Side-chain changes in a nanobody against PleD

This site on the response regulator PleD posed a problem of mixed chemistry. Its largely helical surface set leucines and an isoleucine among acidic side chains, so a binder had to cover nonpolar patches while accommodating the charges beside them.

Target sequence: MPSRDDILHAKILVVDDSADNVELMLEILREAGYTDVSSTMLPEQVCPMHRQHCYDLILLDLQMPGLNGFQVMKGLKEIEQGGYLPVLALTAQPSFKIAALEAGARDFISKPFDLLEVHKRIHNMLEVRLL

Starting nanobody sequence: QVQLQESGGGLVQAGGSLRLSCAASGSLSSLNLVGWYRQAPGKQRELVAVIVSRRTNYADSVKGRFTISRDNAKNTVYLQMDSLRPEDTAVYYCNARNLRDDLLDYWGQGTQVTVSS

Backbone model:
Amino acid sequence: MPSRDDILHAKILVVDDSADNVELMLEILREAGYTDVSSTMLPEQVCPMHRQHCYDLILLDLQMPGLNGFQVMKGLKEIEQGGYLPVLALTAQPSFKIAALEAGARDFISKPFDLLEVHKRIHNMLEVRLL
Amino acid sequence: QVQLQESGGGLVQAGGSLRLSCAASGSLSSLNLVGWYRQAPGKQRELVAVIVSRRTNYADSVKGRFTISRDNAKNTVYLQMDSLRPEDTAVYYCNARNLRDDLLDYWGQGTQVTVSS
Repeated sequence: MPSRDDILHAKILVVDDSADNVELMLEILREAGYTDVSSTMLPEQVCPMHRQHCYDLILLDLQMPGLNGFQVMKGLKEIEQGGYLPVLALTAQPSFKIAALEAGARDFISKPFDLLEVHKRIHNMLEVRLL
Repeated sequence: QVQLQESGGGLVQAGGSLRLSCAASGSLSSLNLVGWYRQAPGKQRELVAVIVSRRTNYADSVKGRFTISRDNAKNTVYLQMDSLRPEDTAVYYCNARNLRDDLLDYWGQGTQVTVSS
């Protein structure tokens, strides 16, 4: 069973093309006690960064310009070769929920989201991931 | 146990302003997230505005019209609502919590805001 300290030291990547959203999520995670949180606003950097750093959880906004979030998830799944990686997908469109799960996300949260729900889902996903 | 009580709601015409207050029965200094949520009839509750530590953030639908603030000396959180629209009609709830301790999560009972055309 992972301890609370194991969960709080997990490697987390926040991916969103909005600086305001990134900064808010970083502040929430820092204030909740997570110590190893990185971010990118560039979806094309997600797979190279994951290949290099091996994140335990990726918070992925599906609605970004350029390389879309579904293509990012496909790339992540190829890196993992069927391995377990919790991806928490963030979307404003209900029609994306099923597609996100089919593309390999372990869970999703609709925008506008409740910050309590996001925080709790992050904790629960890491608890499972680190078993 | 901290109790939160909202005030300042009411009926206002579109384009008008209201200031909501959320008074706490105890210190807010250990609570690193304070915010306002709203719930319109038949809708899910949604975040309106939040302060996390020193950073503020707003829902897109209210950005530029609403301002959240806190006064730790008075143990009070405020929501200034300007340029109100009928779609802002909802029950508004105050929330204060500690992101490191799930037991420290407090909600007010809500205050009704009704914006008429």

All structures and binding changes described here were computed, not measured. Residues were numbered sequentially along each chain, not by an antibody convention. Each step mutated the template, meaning the best binder up to that point.

Step 1. The mutation was L to I at position 99 in CDR3, where leucine lay against target I28, E31 and A32 and made a backbone hydrogen bond to target H119. The predicted effect on binding was unfavorable. The variant could not be placed reliably on the target, so a poor fit of isoleucine's branch near the backbone remained a conjecture.

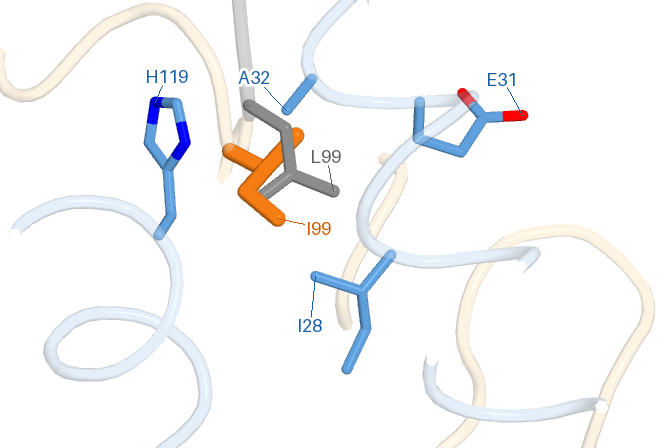
L to I at position 99, with the old side chain gray, the new one orange, and target I28, E31, A32 and H119 blue. Here and below, any dashes link polar atoms that lie close in one sampled model; the description keeps to bonds found in a majority of the models.

Step 2. N to P at position 32 replaced a CDR1 asparagine that hydrogen-bonded to both the side chain and backbone of target E31. This did essentially nothing to predicted binding, and the template stood. Proline still touched E31 but made neither bond, suggesting that the bonds were dispensable or that a stiffer loop offset their loss.

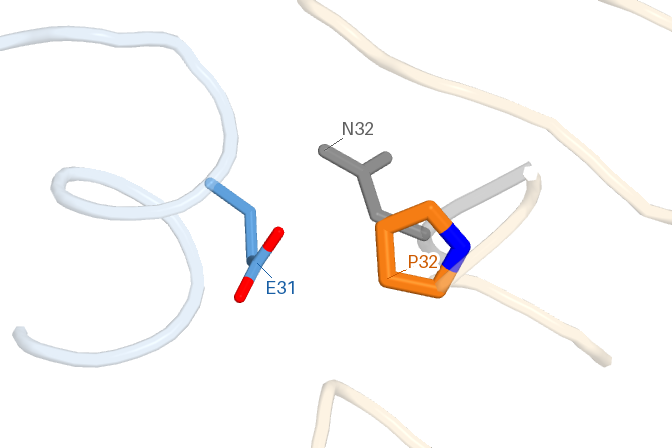
N to P at position 32, beside target E31.

Step 3. N to F at position 57 changed a CDR2 residue that rested on target L24. This binder was predicted to bind more strongly and became the template. Phenylalanine kept the same partner, while binder L33 eased away from target L115. An aromatic ring probably covered the nonpolar leucine better than a small amide had.

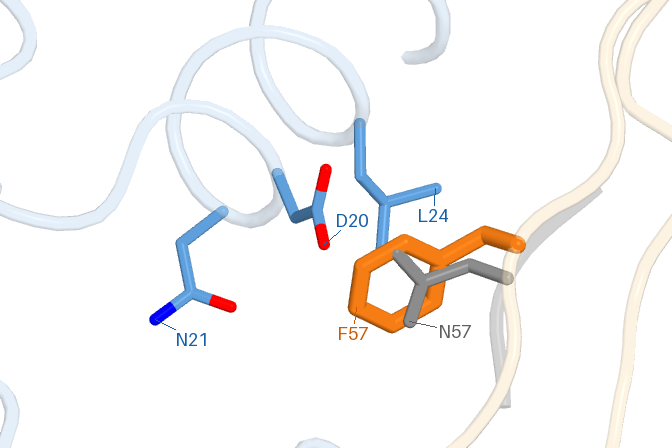
N to F at position 57, with target D20, N21 and L24.

Step 4. F to M at position 57 exchanged that ring on target L24 for a flexible chain. Put simply, the binder was expected to stick less tightly, so F57 stayed. Methionine still reached L24, and new contacts formed elsewhere, but salt bridges from binder R55 to target E27 and binder K63 to target D20 disappeared. The position seemed to reward a broad, rigid surface beyond mere hydrophobicity.

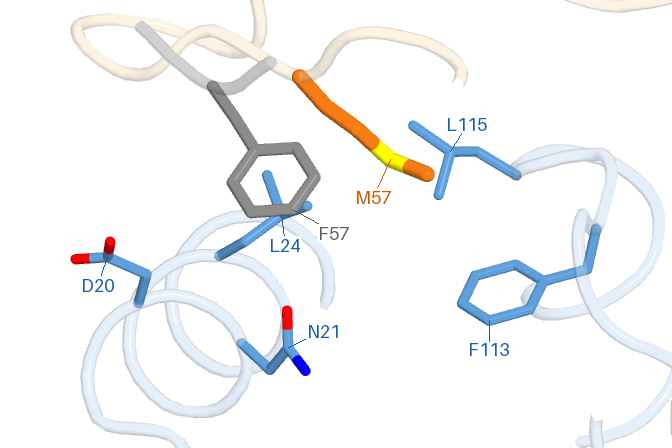
F to M at position 57, with target D20, N21, L24, F113 and L115.

Step 5. L to F at position 99 enlarged the side chain lying against target I28, E31 and A32. Modelled affinity came out lower, and leucine was retained. Phenylalanine kept those neighbors and added target L115 and H119. Wider contact did not help, perhaps because the ring fitted awkwardly between the helices.

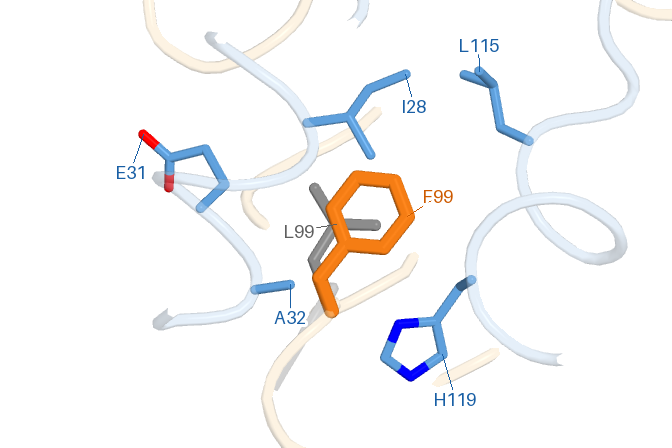
L to F at position 99, among target I28, E31, A32, L115 and H119.

Step 6. Four mutations came together: N to R at position 32, L to I at position 33, F to L at position 57 and L to V at position 99. In the template, N32 bonded to target E31, L33 grazed target L115, F57 covered target L24, and L99 met target I28, E31 and A32. The computed effect was strongly unfavorable, and none was kept. No dependable bound structure emerged, and no single mutation could be blamed.

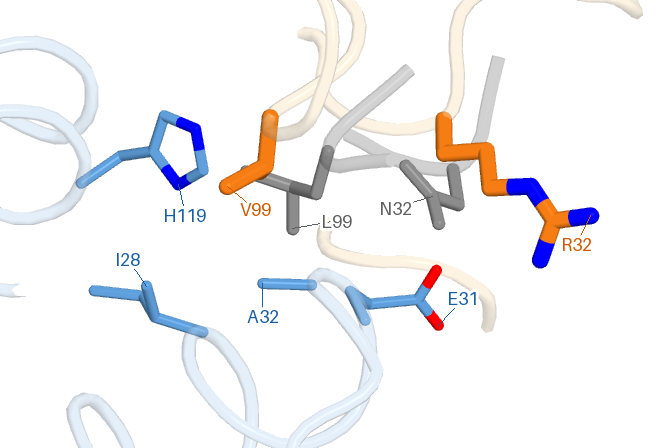
L to V at position 99 and N to R at position 32, with target I28, E31, A32 and H119.

Step 7. S to V at position 53 replaced a small CDR2 residue touching target E31. The variant reduced predicted binding and was dropped. Valine kept that contact, but the salt bridge from binder R55 to target E27 was lost. A branched, nonpolar group may have been poorly suited to this acidic stretch.

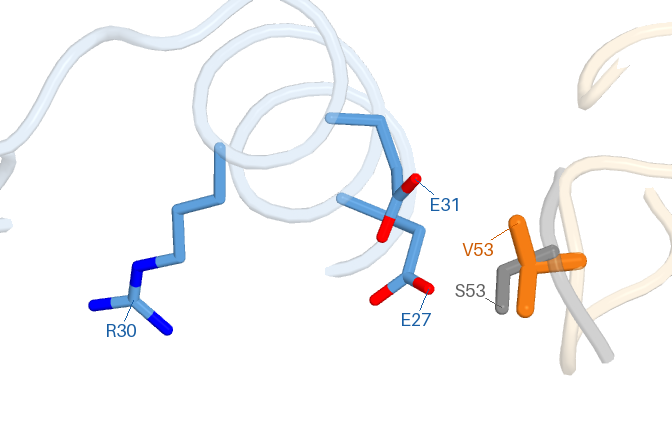
S to V at position 53, near target E27, R30 and E31.

Step 8. L to M at position 31 altered a CDR1 residue with no consistent target contact. This binder was predicted to bind more strongly than the template and replaced it. Methionine found no lasting partner either, so the contacts did not explain the gain.

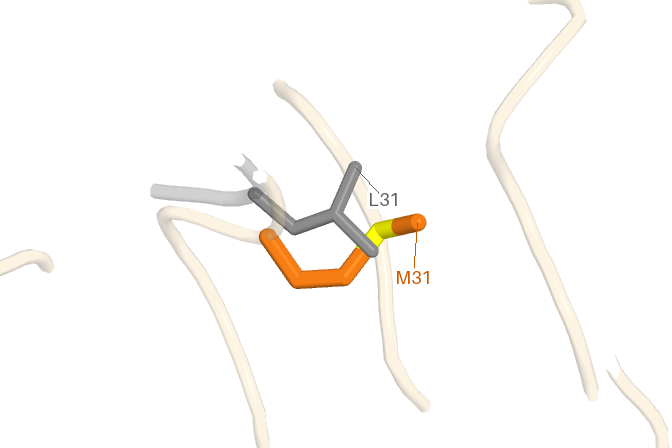
L to M at position 31, with no target residue near enough to draw.

Step 9. R to Y at position 97 changed a CDR3 arginine that leaned on target L116. The binder was expected to stick about as tightly as before, and R97 remained. Tyrosine touched target L116 and H119, and several contacts shifted elsewhere, including the loss of a hydrogen bond from binder R100 to the backbone of target R30. Gains and losses may have cancelled.

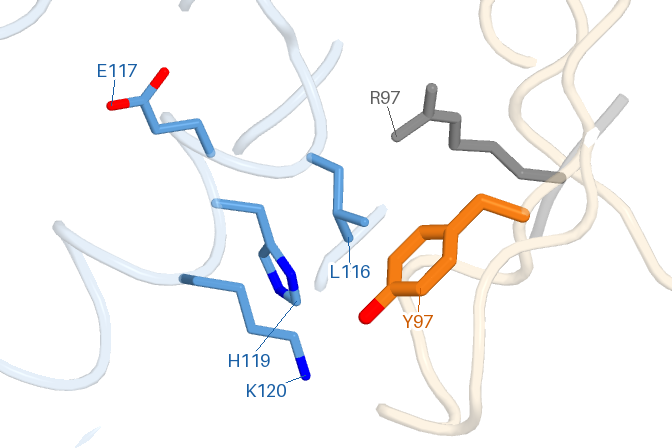
R to Y at position 97, with target L116, E117, H119 and K120.

Step 10. N to L at position 32 removed the amide that hydrogen-bonded to target E31. This left modelled affinity far lower, and asparagine was kept. Leucine touched E31 without bonding. Despite new salt bridges elsewhere, binder V52 and L99 both lost target I28, and L99 also lost target E31. Since proline had been tolerated without the hydrogen bonds, the likelier cause was leucine's bulk disturbing neighboring packing.

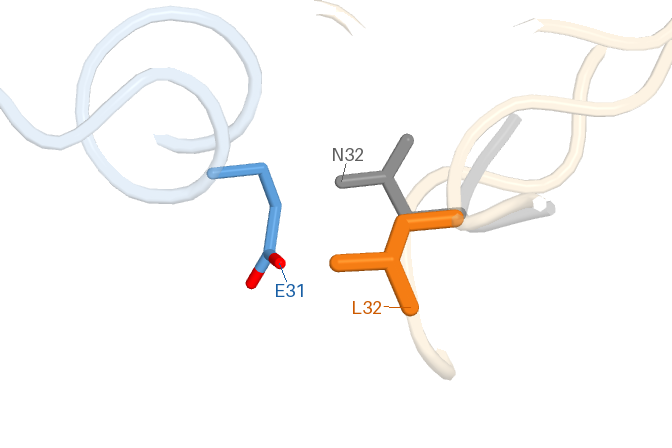
N to L at position 32, beside target E31.

Step 11. L to I at position 33 changed a CDR1 residue that had no persistent target contact in this template. The predicted effect was unfavorable, so the mutation was discarded. Isoleucine reached target L115 and binder R97 paired with target D114, but binder L99 lost contact with target E31. The new packing may have come at the expense of CDR3's fit.

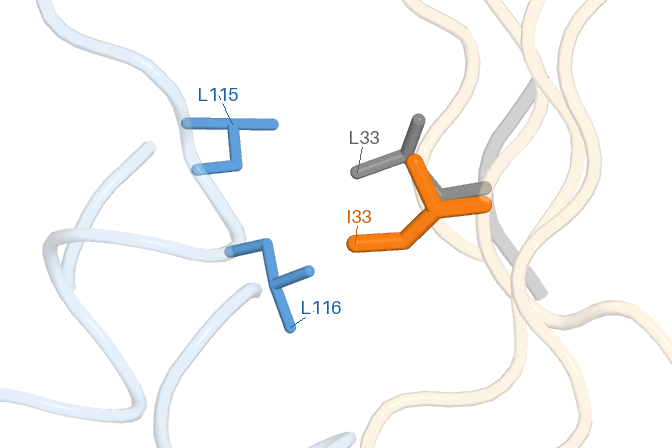
L to I at position 33, near target L115 and L116.

Step 12. CDR3 received R to K at position 97, L to E at position 99, D to N at position 102 and D to K at position 105. Previously, binder R97 met target L116, L99 met target I28, E31 and A32, D102 brushed target H119 and K120, and D105 had no regular partner. The variant sharply reduced predicted binding and was set aside. Its placement was uncertain. A carboxylate beside target I28 and E31 was a plausible liability, though this step did not isolate it.

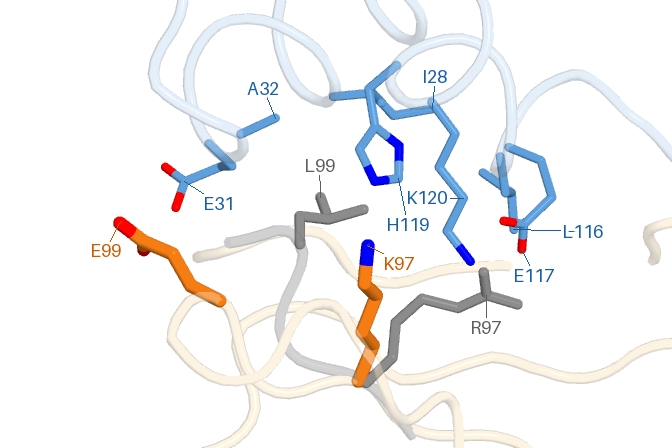
L to E at position 99 and R to K at position 97, overlaid on the template's pose, with target I28, E31, A32, L116 and H119.

Step 13. The mutations were L to I at position 28, S to G at position 53, R to Y at position 97 and D to N at position 105. Binder S53 had touched target E31 and R97 target L116, while binder L28 and D105 lacked stable contacts. This binder was predicted to bind more strongly, and all four entered the template. Y97 lay against target L116 and H119 and hydrogen-bonded to the histidine. Binder G53 only grazed target E31, N105 only grazed target L116, and the new isoleucine had no steady partner. Binder R100 again lost its bond to target R30. Tyrosine alone had been neutral, so the gain presumably depended on one or more of its companions.

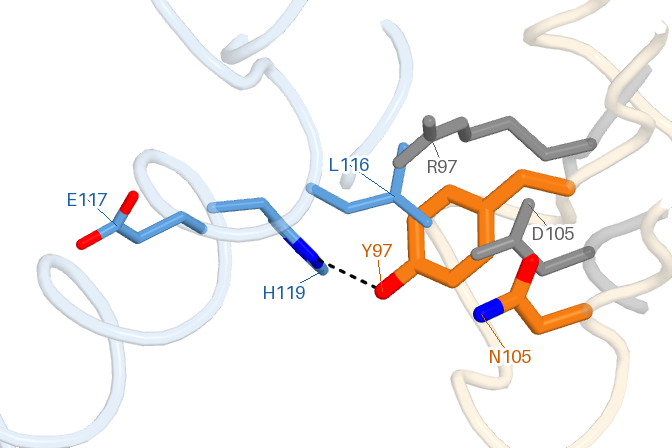
R to Y at position 97 and D to N at position 105, with target L116, E117 and H119.

Step 14. This step combined N to H at position 32, V to F at position 52, L to F at position 99 and R to K at position 100. All four original residues contacted target E31. Binder V52 also met target E27 and I28, L99 met target I28, A32 and H119, and R100 met target R4 and A32. The binder was expected to stick far less tightly, leaving the template unchanged. No reliable complex was obtained, although crowding around E31 seemed a reasonable explanation.

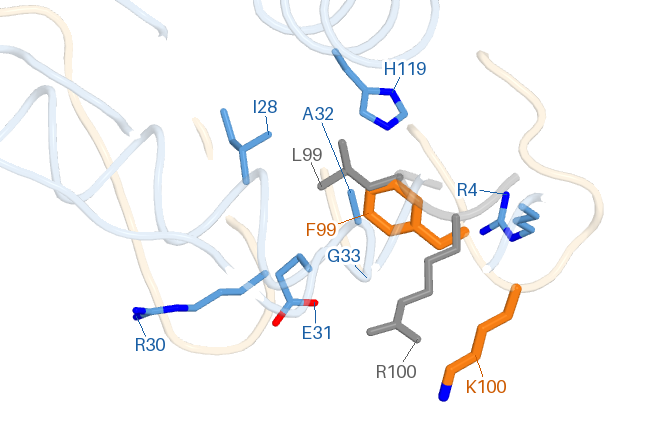
L to F at position 99 and R to K at position 100, overlaid on the template's pose, with target R4, I28, E31, A32 and H119.

Step 15. L to V at position 99 shortened the side chain spanning target I28, E31, A32 and H119. Predicted affinity was lower, and leucine stayed. Valine preserved the backbone hydrogen bond to target H119, and binder R55 regained its salt bridge to target E27. However, valine no longer reached target I28, which probably accounted for the decline.

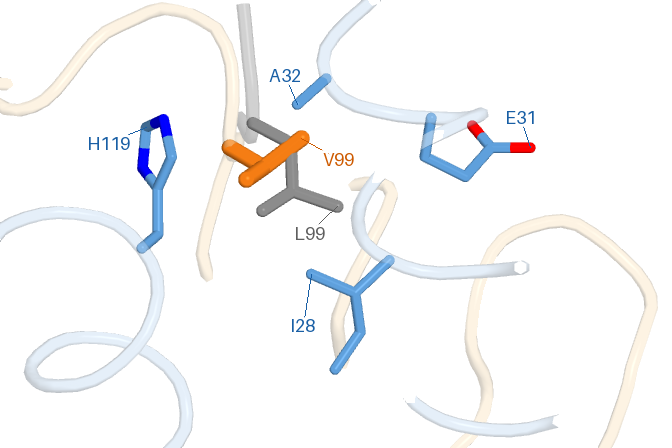
L to V at position 99, among target I28, E31, A32 and H119.

The best design came from step 13 and was predicted to bind far better than the starting nanobody. It carried F57 from step 3, M31 from step 8, and I28, G53, Y97 and N105 from step 13.

Final nanobody sequence: QVQLQESGGGLVQAGGSLRLSCAASGSISSMNLVGWYRQAPGKQRELVAVIVGRRTFYADSVKGRFTISRDNAKNTVYLQMDSLRPEDTAVYYCNAYNLRDDLLNYWGQGTQVTVSS

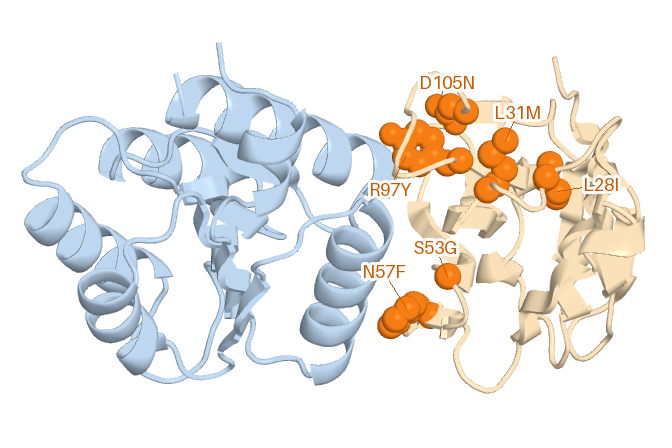
The final complex, with the target pale blue, the binder pale orange and side chains that differ from the start as orange spheres.

Overall, the predictions favored closely fitted nonpolar side chains bordered by polar partners. Binder position 99 needed leucine's length and shape against target I28, A32 and H119, and position 57 did best with an aromatic ring over target L24. Binder V52 also covered target I28, while binder L33, L47 and V50 gathered on target L115. Around these, binder N32 and R100 hydrogen-bonded to target E31, and binder R55 and K63 paired with target E23 and D20, although those three basic residues were never tested singly. Binder M31 helped for no evident reason, and Y97 and G53 were favored only as part of a group. The changes to avoid on the binder were isoleucine, valine or phenylalanine at 99, leucine at 32, isoleucine at 33, valine at 53 and methionine in place of the ring at 57.